# Substitutions in a nanobody designed against a putative quinol monooxygenase

The target was a putative quinol monooxygenase from Actinomycetes.

Target sequence: MAMPITAMLMLYIRPECREAFIEAVGEVLLQAREEPGCLFLHAQEVVDEPGTFVLLERWRDLEEYRDVVLQQEYFKSYLELSESMYAKPRVVTVLNPVA

Starting nanobody (VHH), numbered sequentially along the chain: QVQLVESGGGSVQAGGSLRLSCAASGKVFFLLAMGWFRQAPGKEREGVAALNLLDKKTYYADSVKGRFTVSLDNAKNTVYLQMNSLKPEDTALYYCAASYRFTDYALRPENYAYWGQGTQVTVSA

A model of the two together, with the target as the first chain:
């Protein structure tokens, strides 16, 4: 039985890495949106907080996301590249869709 | 919601071992984090060990590194804390905690929404 997951990610990027991060996240999202299980992926920056990004994403099945999508080489490459760019740890929050 | 039930606490002499268990029930599918916290009399609750439930990364307080191991049994929705080489200063009420939210500041109690009732660990000299 598929178990969809909706999540919000708060990402806090060091100022000197902002442009590199935007490029990296743009590249990974182009590929991630092609995954059959991706229902949506949106990346935004907080208007008055440069370097603070919000990703909203929904995947059709949590186990597929965890065990297949996160294991793709393009995703692993993005995670390795972006790991050094954080000013502080990311925050991941599971959401309930209400509308 | 999530219910957490700890077990495995008790009394042991210094140098001994104990294994704590925390069984999670209820709406557990989307949990992203589980961890162990402790509170000794007159002290603040402090993080001991924690797990990211997506990538299985573990986090440990400096005071327990190399002595304590946190692990997960996904099939039983149960997190364990193996405590070896116990010291009198490990004496505390040990709590299991869980959250639908994750951060690498995994040992901070304010990041957890669900808490067990605690299990007492007493280490005598």
């Amino acid at each position: 039985m598929a178990m969809p997951i909706t999540a919000m990610l708060m990402l806090y990027i060091r100022p000197e890495c902002r442009e590199a991060f935007i490029e990296a996240v743009g590249e990974v999202l182009l590929q991630a949106r092609e995954e059959p299980g991706c229902l949506f992926l949106h990346a935004q920056e907080v208007v008055d907080e440069p370097g603070t990004f919000v990703l909203l994403e929904r995947w059709r099945d949590l186990e597929e996301y965890r065990d297949v999508v996160l294991q793709q080489e393009y995703f692993k490459s993005y995670l390795e590249l972006s790991e050094s760019m954080y000013a502080k740890p990311r925050v991941v929050t599971v959401l309930n869709p209400v509308a | 919601q999530v219910q957490l039930v700890e077990s495995g606490g008790g009394s042991v002499q210094a140098g001994g071992s104990l294994r704590l268990s925390c069984a999670a029930s209820g709406k557990v599918f989307f949990l992203l984090a589980m961890g162990w916290f402790r509170q000794a009399p007159g002290k603040e609750r402090e993080g001991v060990a924690a797990l990211n439930l997506l990538d299985k990364k573990t986090y440990y307080a400096d005071s327990v590194k190399g002595r304590f191991t946190v692990s997960l049994d996904n099939a039983k929705n149960t997190v364990y804390l193996q405590m070896n080489s116990l010291k009198p200063e490990d004496t505390a009420l040990y709590y299991c905690a869980a959250s639908y939210r994750f951060t690498d500041y995994a040992l901070r109690p304010e990041n957890y929404a669900y808490w067990g009732q605690g299990t007492q660990v007493t280490v005598s000299a």

All structures and binding outcomes described here were predicted in silico, and none was measured.

## 1. R101S

The R101S substitution was predicted to strengthen engagement with the target. In the starting design, R101 in the binder's CDR3 loop rested against V91 on a target strand. Serine instead contacted target T93 and formed a hydrogen bond with it, while binder F30 lost its contact with target L62. A short polar side chain plausibly suited the nearby threonine better than a long, charged one. This design became the parent.

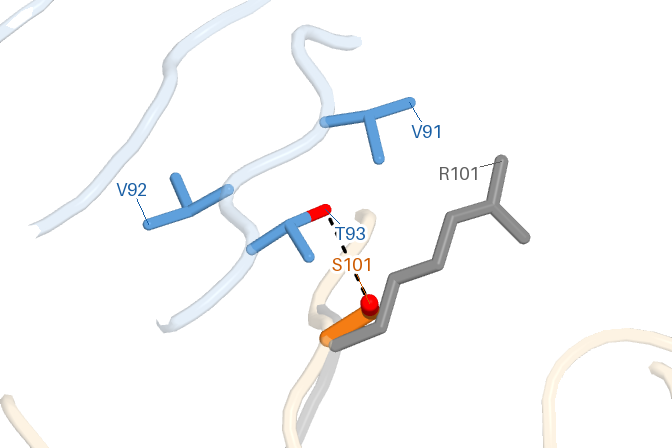
R101S beside target V91, V92 and T93, with the old side chain in gray, the new one in orange and target residues in blue. In every panel, a dashed line is a polar contact in that particular model; the description keeps to bonds found in a majority of the models.

## 2. L54G

According to the structural model, L54G decreased binding to the target. L54, in CDR2, had lain against R66 on a target helix, which glycine scarcely reached. The hydrogen bond from binder T103 to the backbone of target R90 also disappeared. Leucine probably supplied useful packing against the aliphatic part of the arginine, and glycine may also have loosened the loop. The parent was retained.

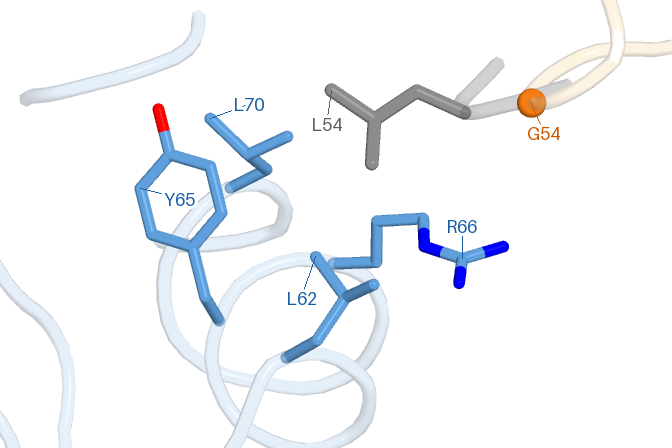
L54G with target L62, Y65, R66 and L70.

## 3. Y100R

In short, predicted binding with Y100R was far worse. In the parent, Y100 of CDR3 formed a backbone-to-backbone hydrogen bond with target V94. With arginine, the binder could not be placed reliably on the target. Since arginine has the same backbone groups, the tyrosine side chain may have been needed to hold the loop in position for that bond. The substitution was discarded.

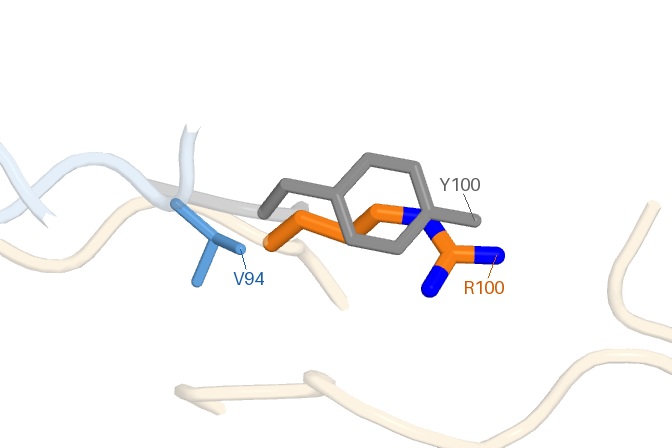
Y100R with target V94.

## 4. Y105G

Compared with the parent, the Y105G design was predicted to bind less well. Y105, in CDR3, had packed against P89 in a target loop, and glycine left only a marginal contact. Aromatic rings often pack favorably on proline, so losing that surface was a likely cause. A new hydrogen bond between binder K27 and target N96 evidently did not compensate, and Y105 was kept.

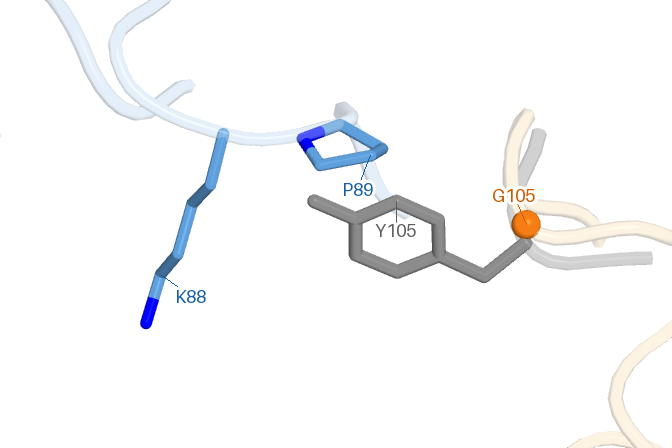
Y105G with target K88 and P89.

## 5. F102M

Engagement with the target was expected to intensify with F102M. Both residues at this CDR3 position made a main-chain hydrogen bond with the backbone of target V92. The visible difference lay elsewhere, as binder F30 regained its contact with target L62. The slimmer, more flexible methionine may have let CDR1 settle closer to the target. The new parent carried R101S+F102M.

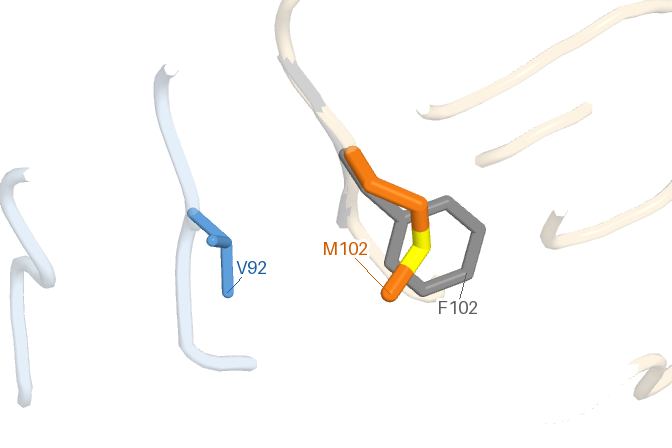
F102M with target V92.

## 6. F29D

In the model, F29D left binding essentially unaffected. F29, in CDR1, had touched target M3 and L62, whereas aspartate reached only M3. That a small acid could replace an aromatic ring suggested that the contact between this position and L62 contributed little. The parent was unchanged.

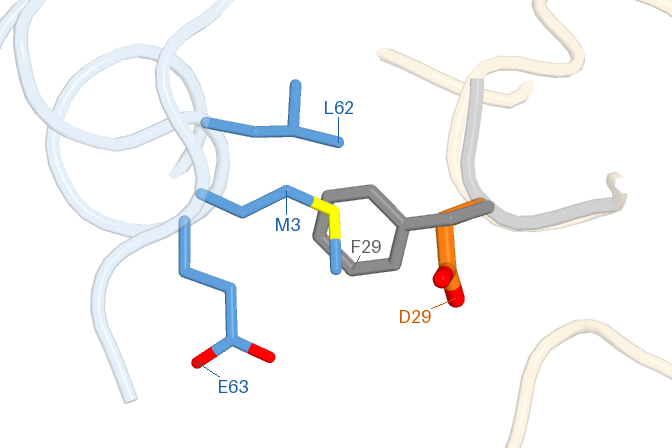
F29D with target M3, L62 and E63.

## 7. D104Y

The prediction for D104Y was, put simply, much weaker binding. D104, in CDR3, had sat against target P89, but the tyrosine design gave no dependable bound arrangement from which to read contacts. The ring may have been too bulky beside this target loop, or the aspartate may have helped to shape CDR3. The substitution was not carried forward.

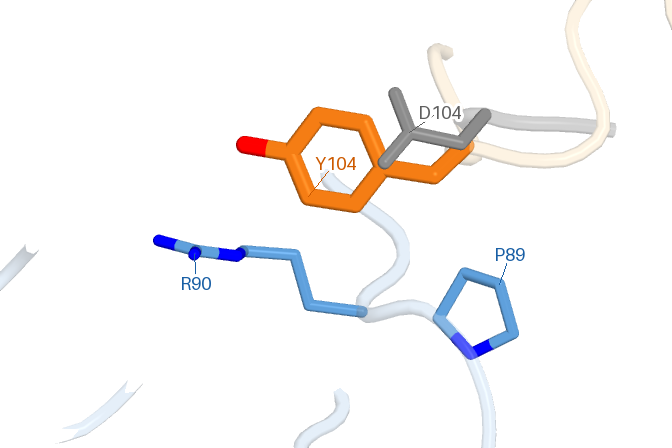
D104Y with target P89 and R90.

## 8. S101L

When S101L was assessed against the parent, its computed binding was judged worse. Leucine gave up the hydrogen bond and packing with target T93 and leaned on target V91, as the original arginine had. Binder Y100 gained packing against target V94, without offsetting the loss. Serine had now outperformed both a charged and a hydrophobic residue, which pointed to its small size and its bond to T93 as the useful features. S101 stayed.

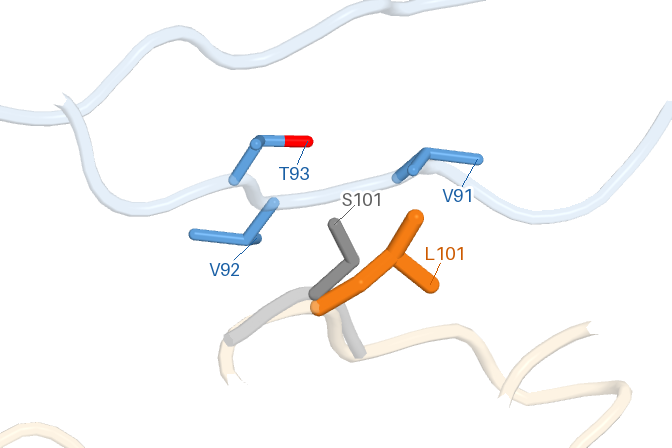
S101L with target V91, V92 and T93.

## 9. Y100R

Predicted engagement faded sharply when Y100R was made in the R101S+F102M parent. Tyrosine had maintained its backbone hydrogen bond with target V94, while arginine again left the binder's position uncertain. Methionine at position 102 had therefore not made this substitution tolerable, and it was rejected.

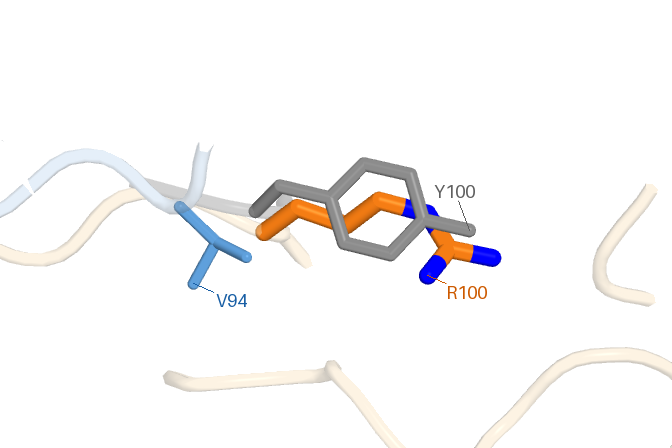
Y100R in the R101S+F102M parent, with target V94.

## 10. K56R

The structural model indicated that K56R made little difference to binding. K56, in CDR2, had placed its positive charge near that of target R66. Arginine kept the charge but had no persistent contact with the target. Any relief of repulsion was apparently too small to matter, and the parent kept its lysine.

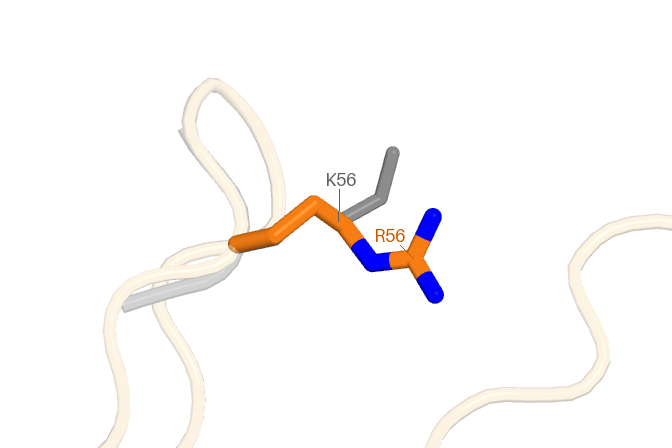
K56R, with no target residue near enough to be drawn.

## 11. Y105M

In a word, the predicted outcome of Y105M was worse. Methionine still lay against target P89, as tyrosine had, so the contacts alone did not explain the decline. Taken with the glycine result, it suggested that a flat, rigid ring served this site better than either a flexible side chain or none. Tyrosine was retained.

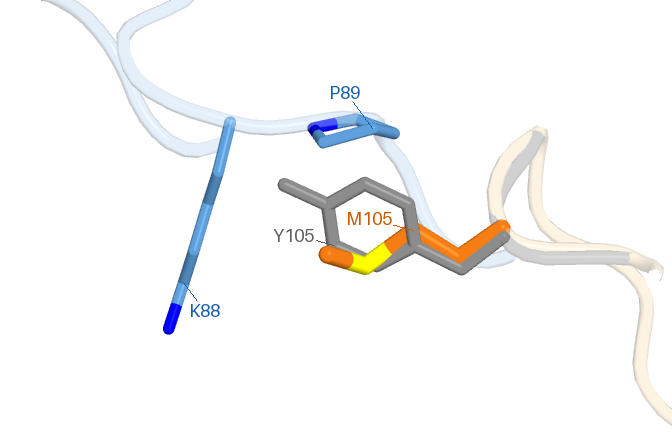
Y105M with target K88 and P89.

## 12. F29V

The F29V design was judged about equivalent to the parent in predicted binding. Like aspartate, valine preserved the contact with target M3 and lost that with L62. Similar outcomes for aromatic, acidic and small hydrophobic residues implied that binder position 29 was permissive. The substitution was not adopted.

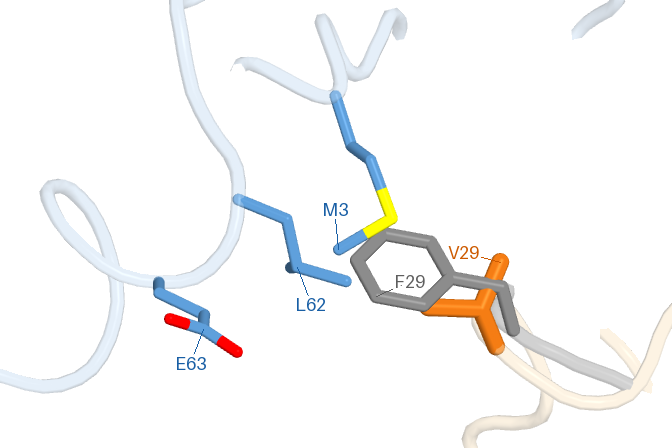
F29V with target M3, L62 and E63.

## 13. Y100M

With Y100M, engagement with the target was expected to fall steeply. The parent's backbone pairing between Y100 and target V94 gave way to a complex that could not be modelled with confidence. Because methionine is uncharged, arginine's charge was unlikely to be the whole explanation for the earlier losses. A need for tyrosine's shape or aromatic character fitted both replacements, and Y100 remained.

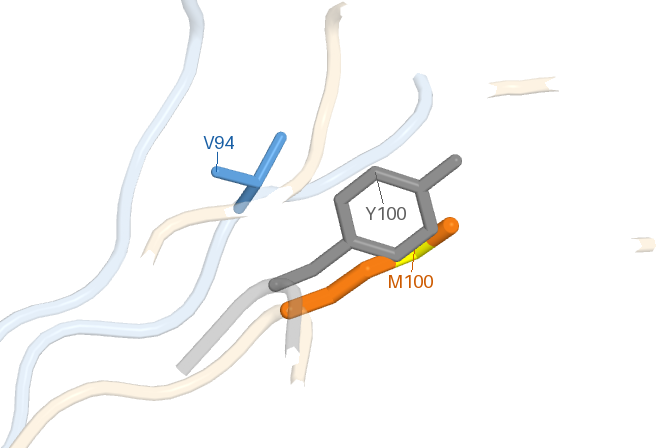
Y100M with target V94.

## 14. M102W

According to the model, M102W reduced binding. Tryptophan preserved the backbone hydrogen bond with target V92, but binder F30 parted from target L62, and binder T103 lost its hydrogen bond to the backbone of target R90. The F30 contact had also been missing just before methionine replaced phenylalanine, so a bulky ring at position 102 may have disturbed the seating of neighboring residues. Methionine was kept.

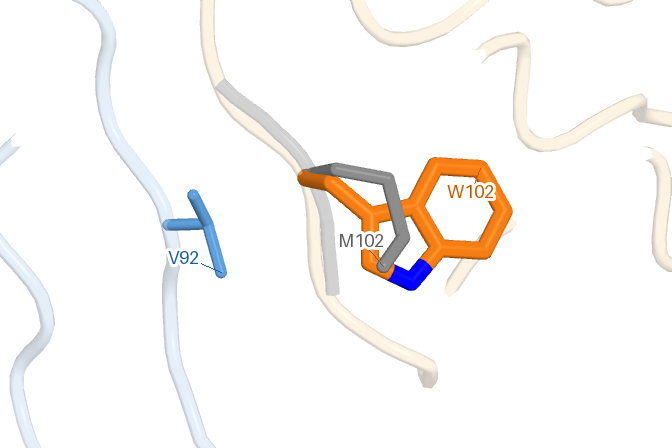
M102W with target V92.

## 15. L53S

Summed up in a word, predicted binding with L53S was better. Neither leucine nor serine at this CDR2 position did more than graze target R66. The gains appeared elsewhere: binder L54 now reached target Y65, and binder M102 packed against target V92. The benefit was thus probably indirect, with the smaller, polar residue allowing nearby side chains to fit more closely. The parent now carried L53S+R101S+F102M.

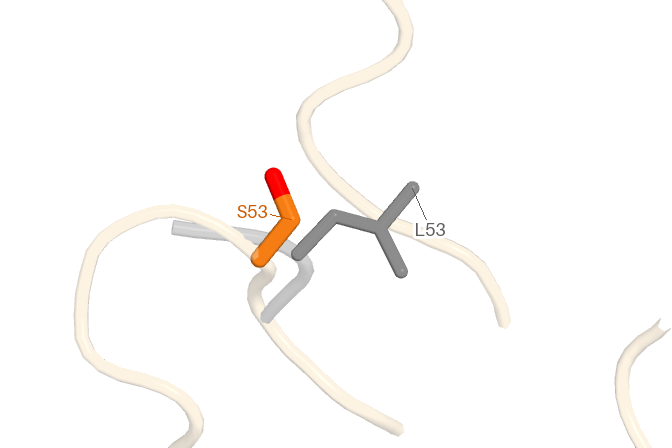
L53S, with no target residue close enough to be shown.

## 16. D104Y

Set against this new parent, D104Y was judged far worse in computed binding. Aspartate had still rested on target P89, and tyrosine once more left the binder without a well-defined position. The recurrence in a different background suggested a constraint at position 104 itself, although added bulk could not be separated from lost charge. D104 was retained.

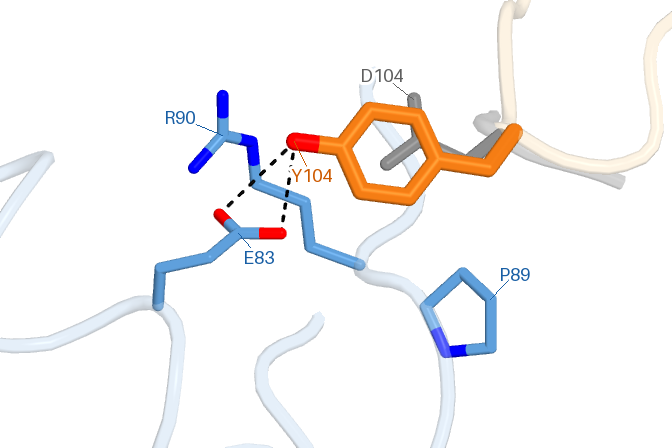
D104Y with target E83, P89 and R90.

## 17. Y100K

The Y100K design was predicted to engage the target far more weakly. Whereas Y100 had paired with the backbone of target V94, lysine yielded no trustworthy model of the complex. Lysine, arginine and methionine are all flexible and lack a ring, which supported the inference that tyrosine helped to organize this part of CDR3. The parent stood.

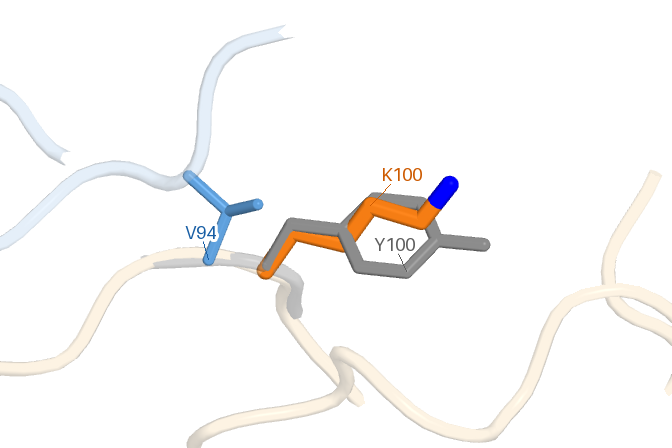
Y100K with target V94.

## The final design

The best design overall was L53S+R101S+F102M. Its predicted binding was far better than that of the starting nanobody, and its interface was modelled with moderate confidence.

Final sequence: QVQLVESGGGSVQAGGSLRLSCAASGKVFFLLAMGWFRQAPGKEREGVAALNSLDKKTYYADSVKGRFTVSLDNAKNTVYLQMNSLKPEDTALYYCAASYSMTDYALRPENYAYWGQGTQVTVSA

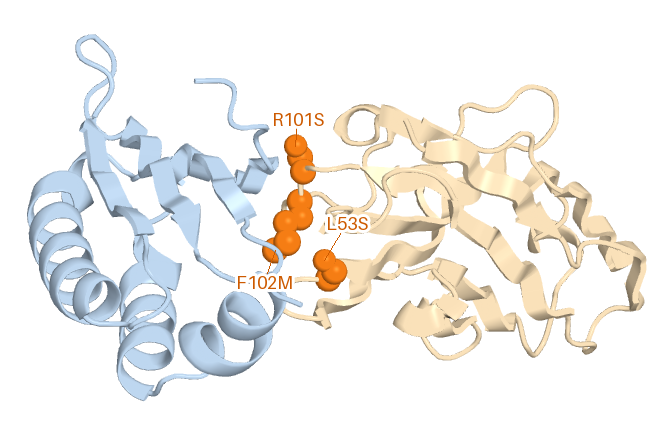
The whole final complex, with the target in pale blue, the binder in pale orange and the side chains that differ from the start as orange spheres.

## What the target wanted from a binder

The predictions favored a CDR3 running along the target strand from V91 to V94, with backbone hydrogen bonds from binder positions 100 and 102 to target V94 and V92, respectively. Side chains mattered even where the bond came from the backbone. Tyrosine was preferred at 100, a small hydroxyl-bearing serine at 101 opposite target T93, and flexible methionine over aromatic residues at 102. Further along, binder T103 bonded to the backbone of target R90, while the small, acidic D104 and aromatic Y105 met target P89.

In CDR2, the predictions favored leucine at 54, against target Y65 and R66, with a small serine beside it at 53. In CDR1, F30 covered target P4, I5, L62 and V94, and L32 lay on target V92 and V94. These hydrophobic binder residues, like T103, were never substituted, so their importance was inferred from contacts alone. Binder positions 29 and 56 tolerated the substitutions tried.

The changes most clearly to avoid were flexible, non-aromatic residues at binder position 100 and tyrosine at 104. Smaller but clear predicted losses followed glycine at 54, leucine at 101, tryptophan at 102 and removal of the ring at 105.